Student: The site on this target, a BLUF domain-containing protein from Rhodospirillales, mixes charged side chains, many of them arginines, with nonpolar ones. How can a binder cover the greasy parts while accommodating charges that prefer water? The starting point is a 94-residue helical minibinder.

Target: MFTFDTTSDPFLRMSLTGTVTEDDERSYLEALKQLSERQSPFGLISIIDIESGEVTHETRRAQNMWFKENRAHLAEVCFGLVRVRPKIDPEESDEAFIRAMPFPTRRVAREEDVLPILRDWLELYDNKRGQA

Starting binder: SSEEEERERMRRFLREYARKILRLIYDDEEELERVMAEIERLIDNRPFNNEEEGDLLFELMALYDEVVEMREKGASKEEIEAVVRRFLREMFGQ

In silico complex, binder last:
Amino acid sequence: MFTFDTTSDPFLRMSLTGTVTEDDERSYLEALKQLSERQSPFGLISIIDIESGEVTHETRRAQNMWFKENRAHLAEVCFGLVRVRPKIDPEESDEAFIRAMPFPTRRVAREEDVLPILRDWLELYDNKRGQA
Amino acid sequence: SSEEEERERMRRFLREYARKILRLIYDDEEELERVMAEIERLIDNRPFNNEEEGDLLFELMALYDEVVEMREKGASKEEIEAVVRRFLREMFGQ
């Protein structure tokens, strides 16, 4: 199941949990397109906790090309990304993905750890804009 | 300097990701290392630009997923090598 929750704007929440279907992957890519079109600042919460199915390699490829194509825009409007990964493989490194991002990025195991991080990044973002 | 450290770190990620792709293609370590040496030369001779190298990293990540998908669909080594060789020509002007 894919959900895109904007009720806590500017903290936008995407989740991919339980059973993942082709329609969930299409909805995810559509949500990325909406972020491309957004002109106001936002922080992003990305939750992945899959029980069955998988994110296809085609969708992962599309996601990475989207980050490349939208780098300049995201650098301007995204104040940070927190990735929630409850099933963290300790041998799996996220360092390259984090380093490629044009904004602060961090991985956490628990969703309750997200908001303090995003609030700190929003404050830094607002201070930088206020000084301009 | 921290800019020099950033450049070295980014180039390490590019090399590590390229090697990850090559391990999907080559079982022979000697062949893998010969191809990897060519790729390392191309990466190291590139003018440093943090945004362009970040974009190249995203493209390598996308290429990795393309190669995995090709393997899952039964593509031959020769077919996969052709895709990777085309990528190298487009990205590095080869």

Tutor: Take the binder's replacements in turn. All structures and outcomes here are computed, not measured, and real binding may differ.

Student: Binder Asp65, in helix 3, hydrogen-bonds to target His57, lies against His57 and Arg61, and forms a salt bridge with Arg60. Is p.Asp65Ser an upgrade or a downgrade?

Tutor: A predicted downgrade. Serine still touches target His57 and Arg61, but the hydrogen bond and salt bridge vanish, probably because it is short and neutral. Binder Met61 also loses target Ala96 and Phe97.

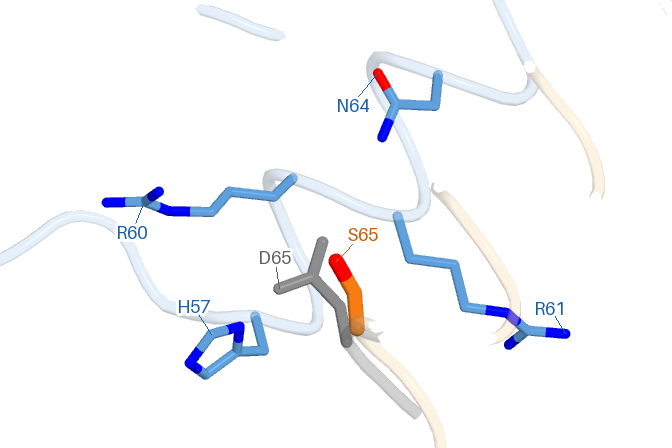
Shown is p.Asp65Ser, with the old side chain gray, the new one orange, and target His57, Arg60, Arg61 and Asn64 blue. Dashes in these pictures mark polar contacts in a single prediction; the text follows the consensus of the predictions, so the two can differ.

Student: Nearby, binder Ala62 rests against target Arg61 and Met65. Any binding penalty from p.Ala62Ser?

Tutor: Yes, a modelled penalty. Serine only grazes those two and target Asn64. Its hydroxyl may be poorly suited to the nonpolar stretches of arginine and methionine.

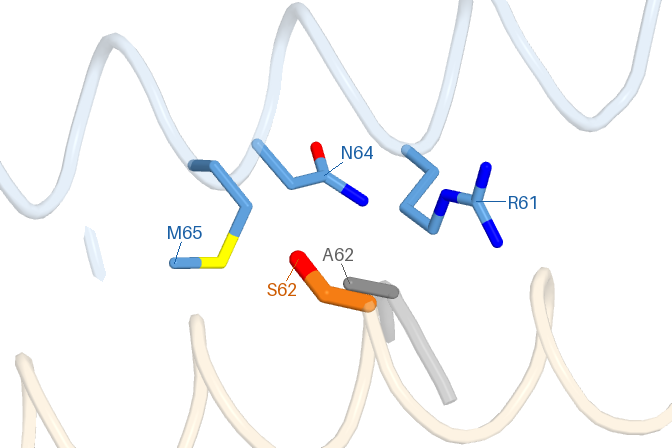
Here p.Ala62Ser appears with target Arg61, Asn64 and Met65.

Student: Binder Val68, further along helix 3, leans on target His57. Briefly: p.Val68Asn and binding?

Tutor: It greatly impairs predicted binding, and no reliable complex emerges. A polar amide may cover the histidine ring less well than valine does.

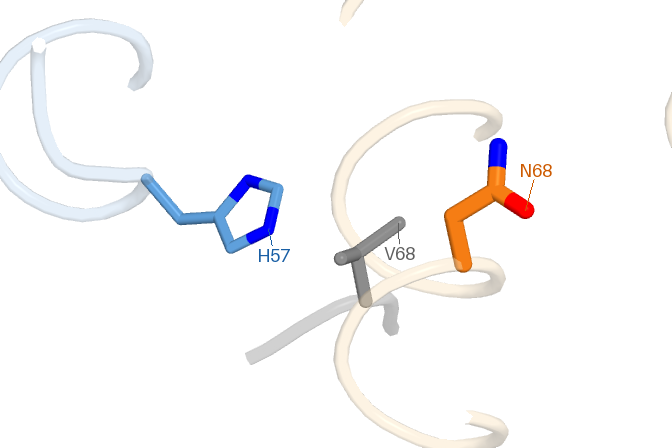
Target His57 is drawn beside p.Val68Asn.

Student: Binder Arg86, in helix 4, has no consistent target contact. How does p.Arg86Ala stack up against the current lead, still the starting design?

Tutor: Behind it in the predictions. Alanine makes no contact either. Binder Met61 loses target Ala96, but the link is unclear.

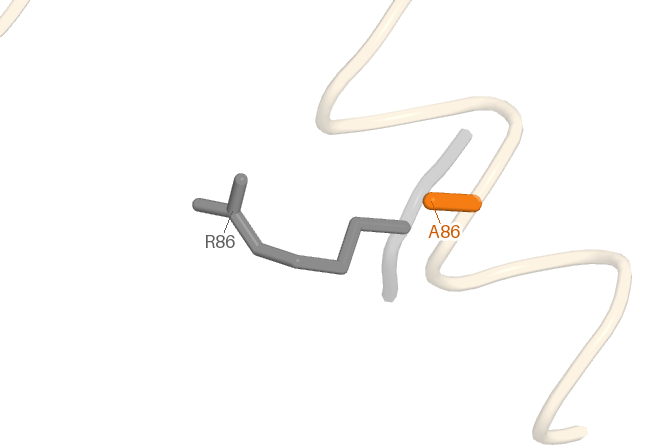
This is p.Arg86Ala, with no target residue close enough to draw.

Student: Back to binder Asp65, partner of target His57, Arg60 and Arg61. Is p.Asp65Gln an upgrade or a downgrade?

Tutor: A large computed downgrade, with no dependable placement of the binder. Glutamine is longer and uncharged, so it probably cannot replace the pairing with target Arg60.

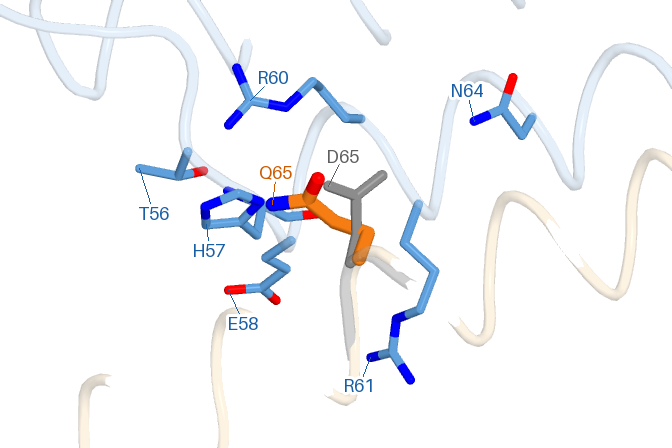
The p.Asp65Gln variant is laid onto the earlier pose, with target Thr56, His57, Glu58, Arg60, Arg61 and Asn64.

Student: Any penalty from p.Asp65Asn, facing those same partners?

Tutor: Yes, a heavy one is predicted, and the docking is again uncertain. Asparagine nearly matches aspartate in shape, which suggests that the negative charge matters.

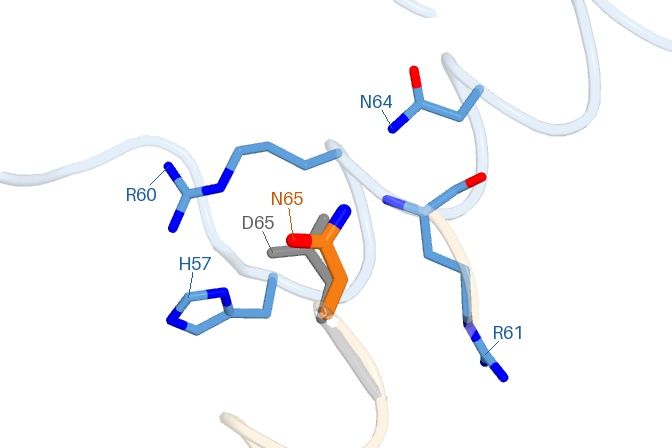
The p.Asp65Asn variant is laid onto the earlier pose, with target His57, Arg60, Arg61 and Asn64.

Student: Binder Glu51, early in helix 3, touches target Arg71. What does p.Glu51Asp do to binding?

Tutor: Improves it, in the model, and this becomes the current lead. Aspartate keeps the contact and adds a salt bridge to that arginine. Being one carbon shorter apparently positions the same charge better.

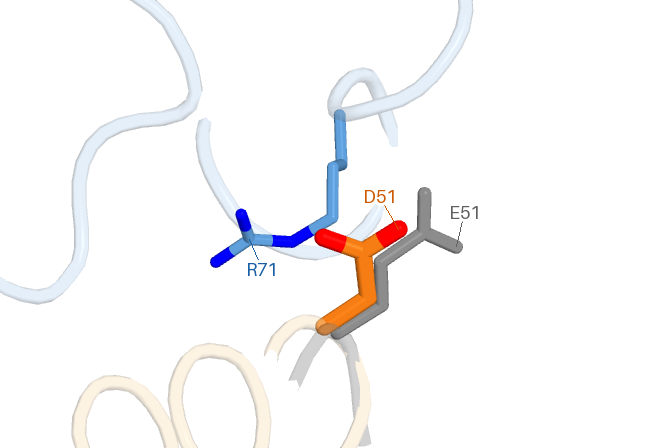
Target Arg71 is drawn beside p.Glu51Asp.

Student: Binder Glu33, in helix 2, has no regular target partner. How does p.Glu33Ser compare with the current lead?

Tutor: Roughly level in the predictions, so it is not kept. Serine finds no partner either, which may explain the indifference.

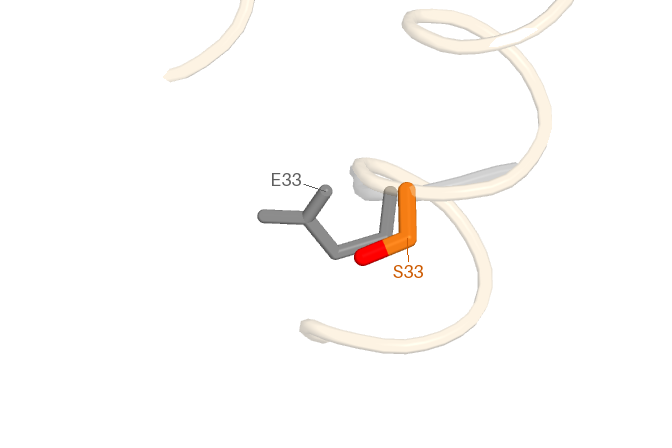
This is p.Glu33Ser, with no target residue nearby.

Student: Binder Asp65 still meets target His57, Arg60 and Arg61. With binder Asp51 in place, is p.Asp65Ser an upgrade or a downgrade?

Tutor: A large predicted downgrade, leaving no trustworthy arrangement. The added salt bridge elsewhere seemingly cannot compensate for removing this charge.

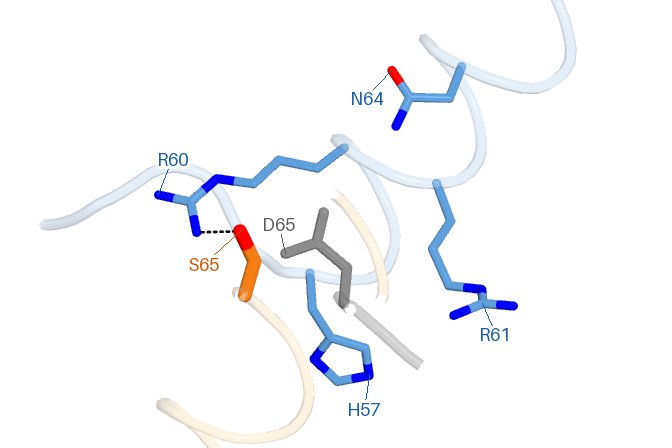
Here p.Asp65Ser appears with target His57, Arg60, Arg61 and Asn64.

Student: Binder Leu57, in helix 3, covers target Ala96 and Ala100. Any binding penalty from p.Leu57Val?

Tutor: Yes, one is expected. Valine touches both alanines, but binder Met61 loses target Ala96. The shorter side chain may fill this nonpolar patch less snugly.

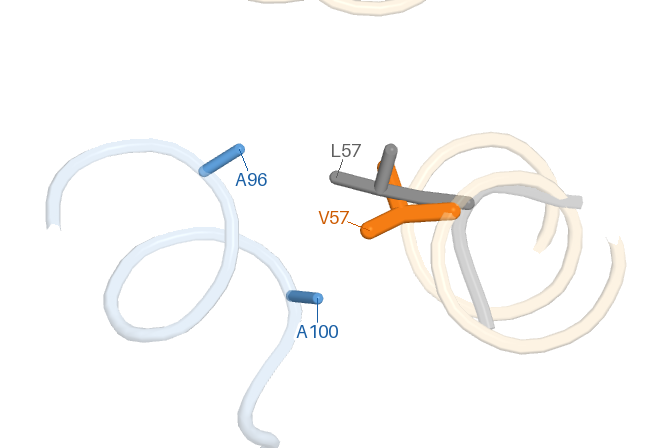
Target Ala96 and Ala100 accompany p.Leu57Val.

Student: Binder Glu6, in helix 1, only brushes target Arg99 in the current lead. Briefly: p.Glu6Ile and binding?

Tutor: Impairs it, by prediction. Isoleucine brushes the same arginine, so contacts don't explain the drop, though lost charge attraction might.

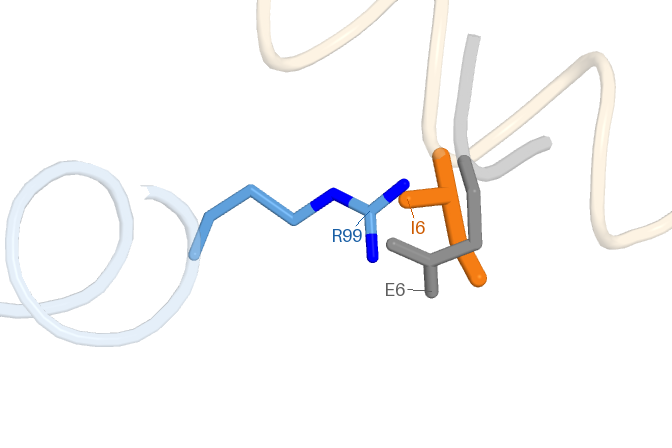
Target Arg99 is drawn with p.Glu6Ile.

Student: Binder Gly54, in helix 3, makes glancing contact with target Arg71 and Ala100. How does p.Gly54Asn stack up against the current lead?

Tutor: Far behind it in the model, with no convincing complex. Glycine has no side chain, and there may be no room for asparagine's.

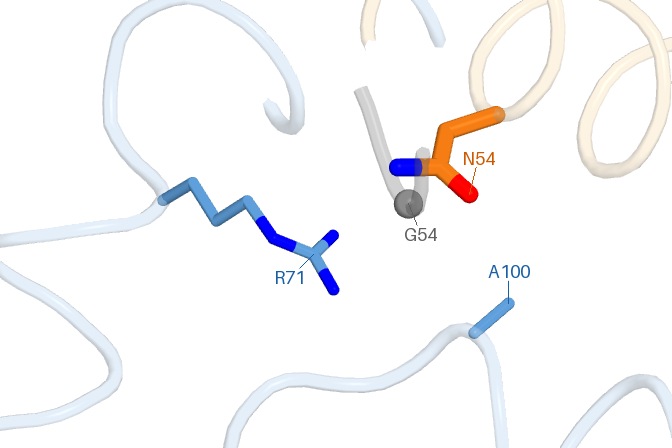
Here p.Gly54Asn appears with target Arg71 and Ala100.

Student: Returning to binder Leu57, over target Ala96 and Ala100, is p.Leu57Ala an upgrade or a downgrade?

Tutor: A computed downgrade. Alanine just reaches target Ala100, and binder Met61 loses target Asn64. As with valine, leucine's length seems to be missed.

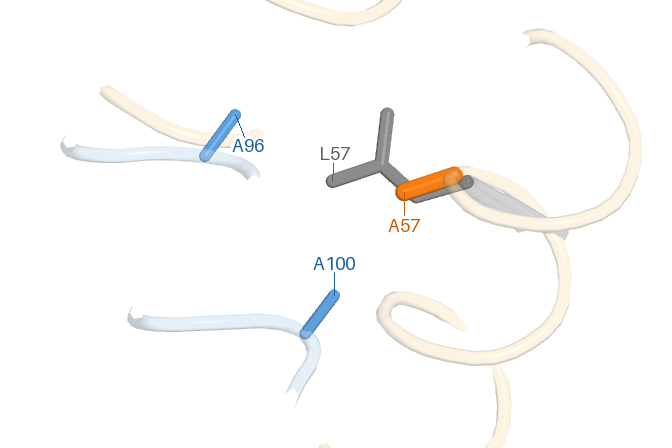
Target Ala96 and Ala100 accompany p.Leu57Ala.

Student: Next door, binder Phe58 nestles among target Asn64, Phe67, Lys68, Ala100 and Met101. Any binding penalty from p.Phe58Leu?

Tutor: None; it's a predicted bonus, and it joins Asp51 in the current lead. Leucine keeps the same neighbours, so contacts alone give no reason. Perhaps a smaller, branched hydrophobe fits more comfortably than a flat ring.

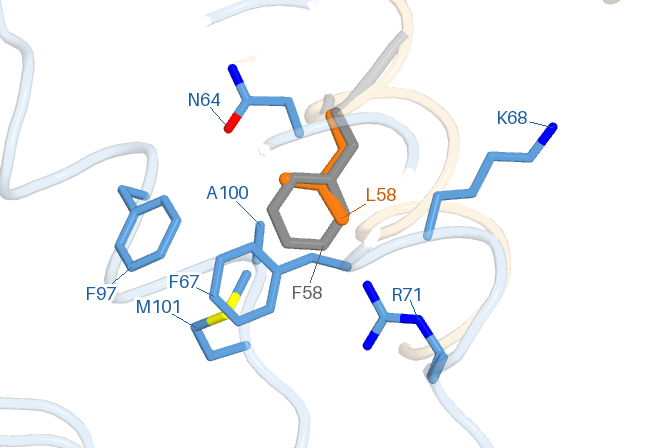
Shown is p.Phe58Leu with target Asn64, Phe67, Lys68, Arg71, Phe97, Ala100 and Met101.

Student: Binder Ala62 still rests on target Arg61 and Met65. What does p.Ala62Ser do to binding at this step?

Tutor: Impairs it, the model says. Serine holds only target Arg61, again suggesting that a hydroxyl suits the methionine poorly. Binder Glu69 gains contact with target His57. However, binder Glu6 loses a backbone hydrogen bond to target Arg99, binder Asp51 its salt bridge, and binder Glu66 its contact with target Arg61.

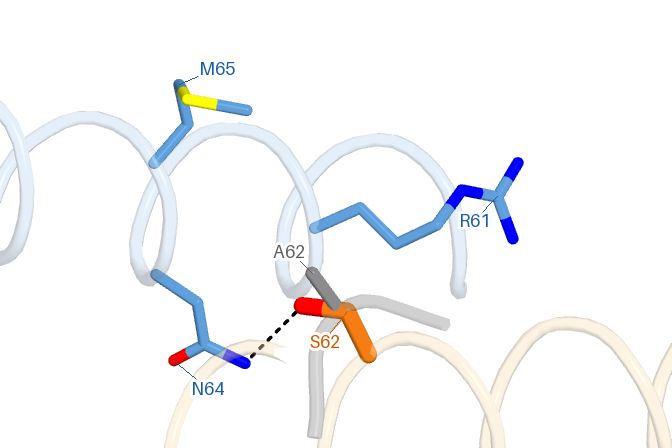
Here p.Ala62Ser appears with target Arg61, Asn64 and Met65.

Student: Binder Ile39, in helix 2, has no lasting target contact. How does p.Ile39Ala compare with the current lead?

Tutor: Ahead of it on predicted binding, so it is carried forward. Alanine also stays off the target, but binder Asp65 regains its salt bridge to target Arg60, which the preceding lead lacks. Binder Arg9 also comes near the like-charged target Arg99. The helices may settle differently, an indirect effect.

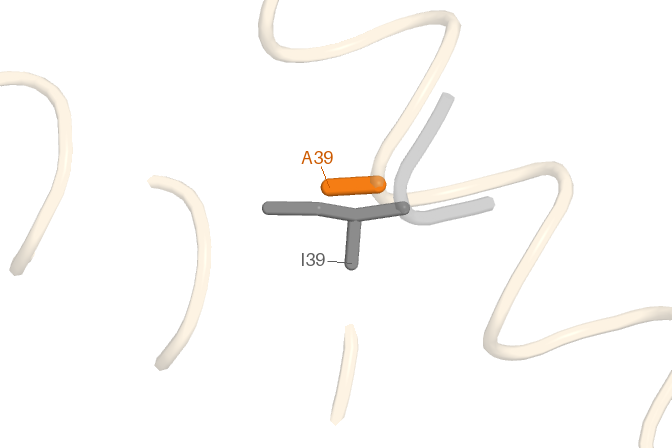
This is p.Ile39Ala, with no target residue nearby.

Student: On this background, with binder Ala62 against target Arg61 and Met65, is p.Ala62Ser an upgrade or a downgrade?

Tutor: A large modelled downgrade. Serine again loses target Met65, and binder Asp51 its salt bridge. Binder Glu72 gains a hydrogen bond to target His57, and binder Glu69 escapes the like charge of target Glu58, but apparently neither offsets the poorer packing.

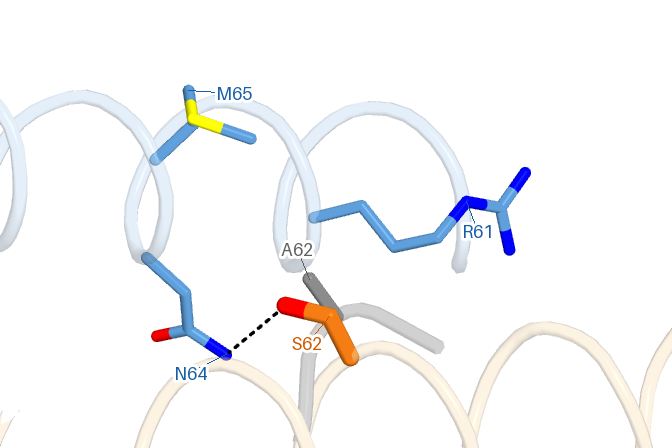
Target Arg61, Asn64 and Met65 accompany p.Ala62Ser.

Student: Binder Ala37, in helix 2, lacks a stable target contact. Any binding penalty from p.Ala37Leu?

Tutor: Yes, a large predicted one. Leucine makes no contact either, yet binder Asn50 loses a hydrogen bond to target Arg99. The added bulk may disturb the binder's own packing, though the contacts don't establish that.

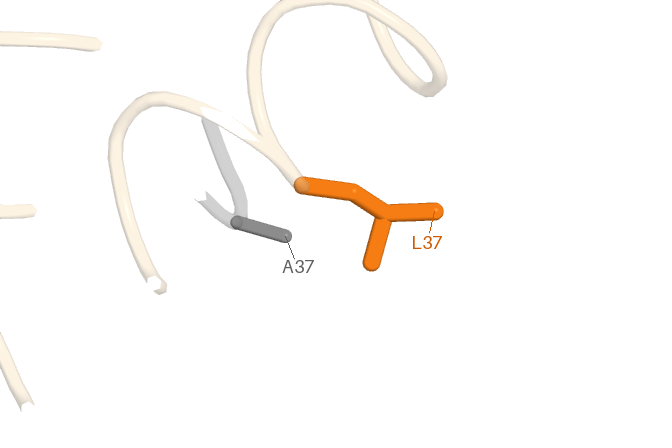
This is p.Ala37Leu, with no target residue close enough to draw.

Student: Which design is best overall?

Tutor: The one carrying p.Ile39Ala/p.Glu51Asp/p.Phe58Leu. It is predicted to be far better than the start, with a confidently modelled interface.

Final binder: SSEEEERERMRRFLREYARKILRLIYDDEEELERVMAEAERLIDNRPFNNDEEGDLLLELMALYDEVVEMREKGASKEEIEAVVRRFLREMFGQ

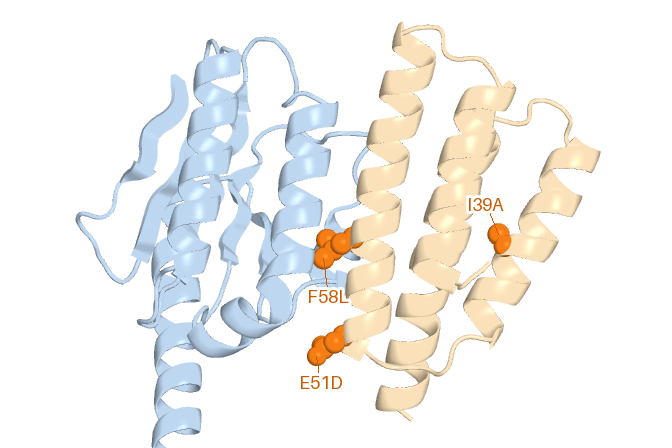
The whole final complex shows the target in pale blue, the binder in pale orange, and the side chains changed from the start as orange spheres.

Student: So what does this target want from a binder?

Tutor: The predictions favor a nonpolar strip on helix 3, flanked by acids. Binder Leu57, Leu58 and Met61 cover the patch around target Phe67, Ala96, Phe97, Ala100 and Met101. Leucine beats shorter residues at binder position 57 and phenylalanine at 58. Binder Ala62 suits target Arg61 and Met65, and binder Val68 suits target His57.

Among the acids, binder Asp51 and Asp55 pair with target Arg71, binder Glu59 with target Lys68, and binder Asp65 with target Arg60 and His57. From helix 1, binder Glu6, Met10 and Phe13 meet target Arg99. The roles of binder Met10, Phe13, Asp55, Glu59 and Met61 rest on modelled contacts alone.

On the binder, the predictions disfavor removing the charge of Asp65 or Glu6, putting asparagine at Gly54 or Val68, and adding a hydroxyl at Ala62. Away from the interface, they favor alanine at positions 37 and 39 and keeping Arg86.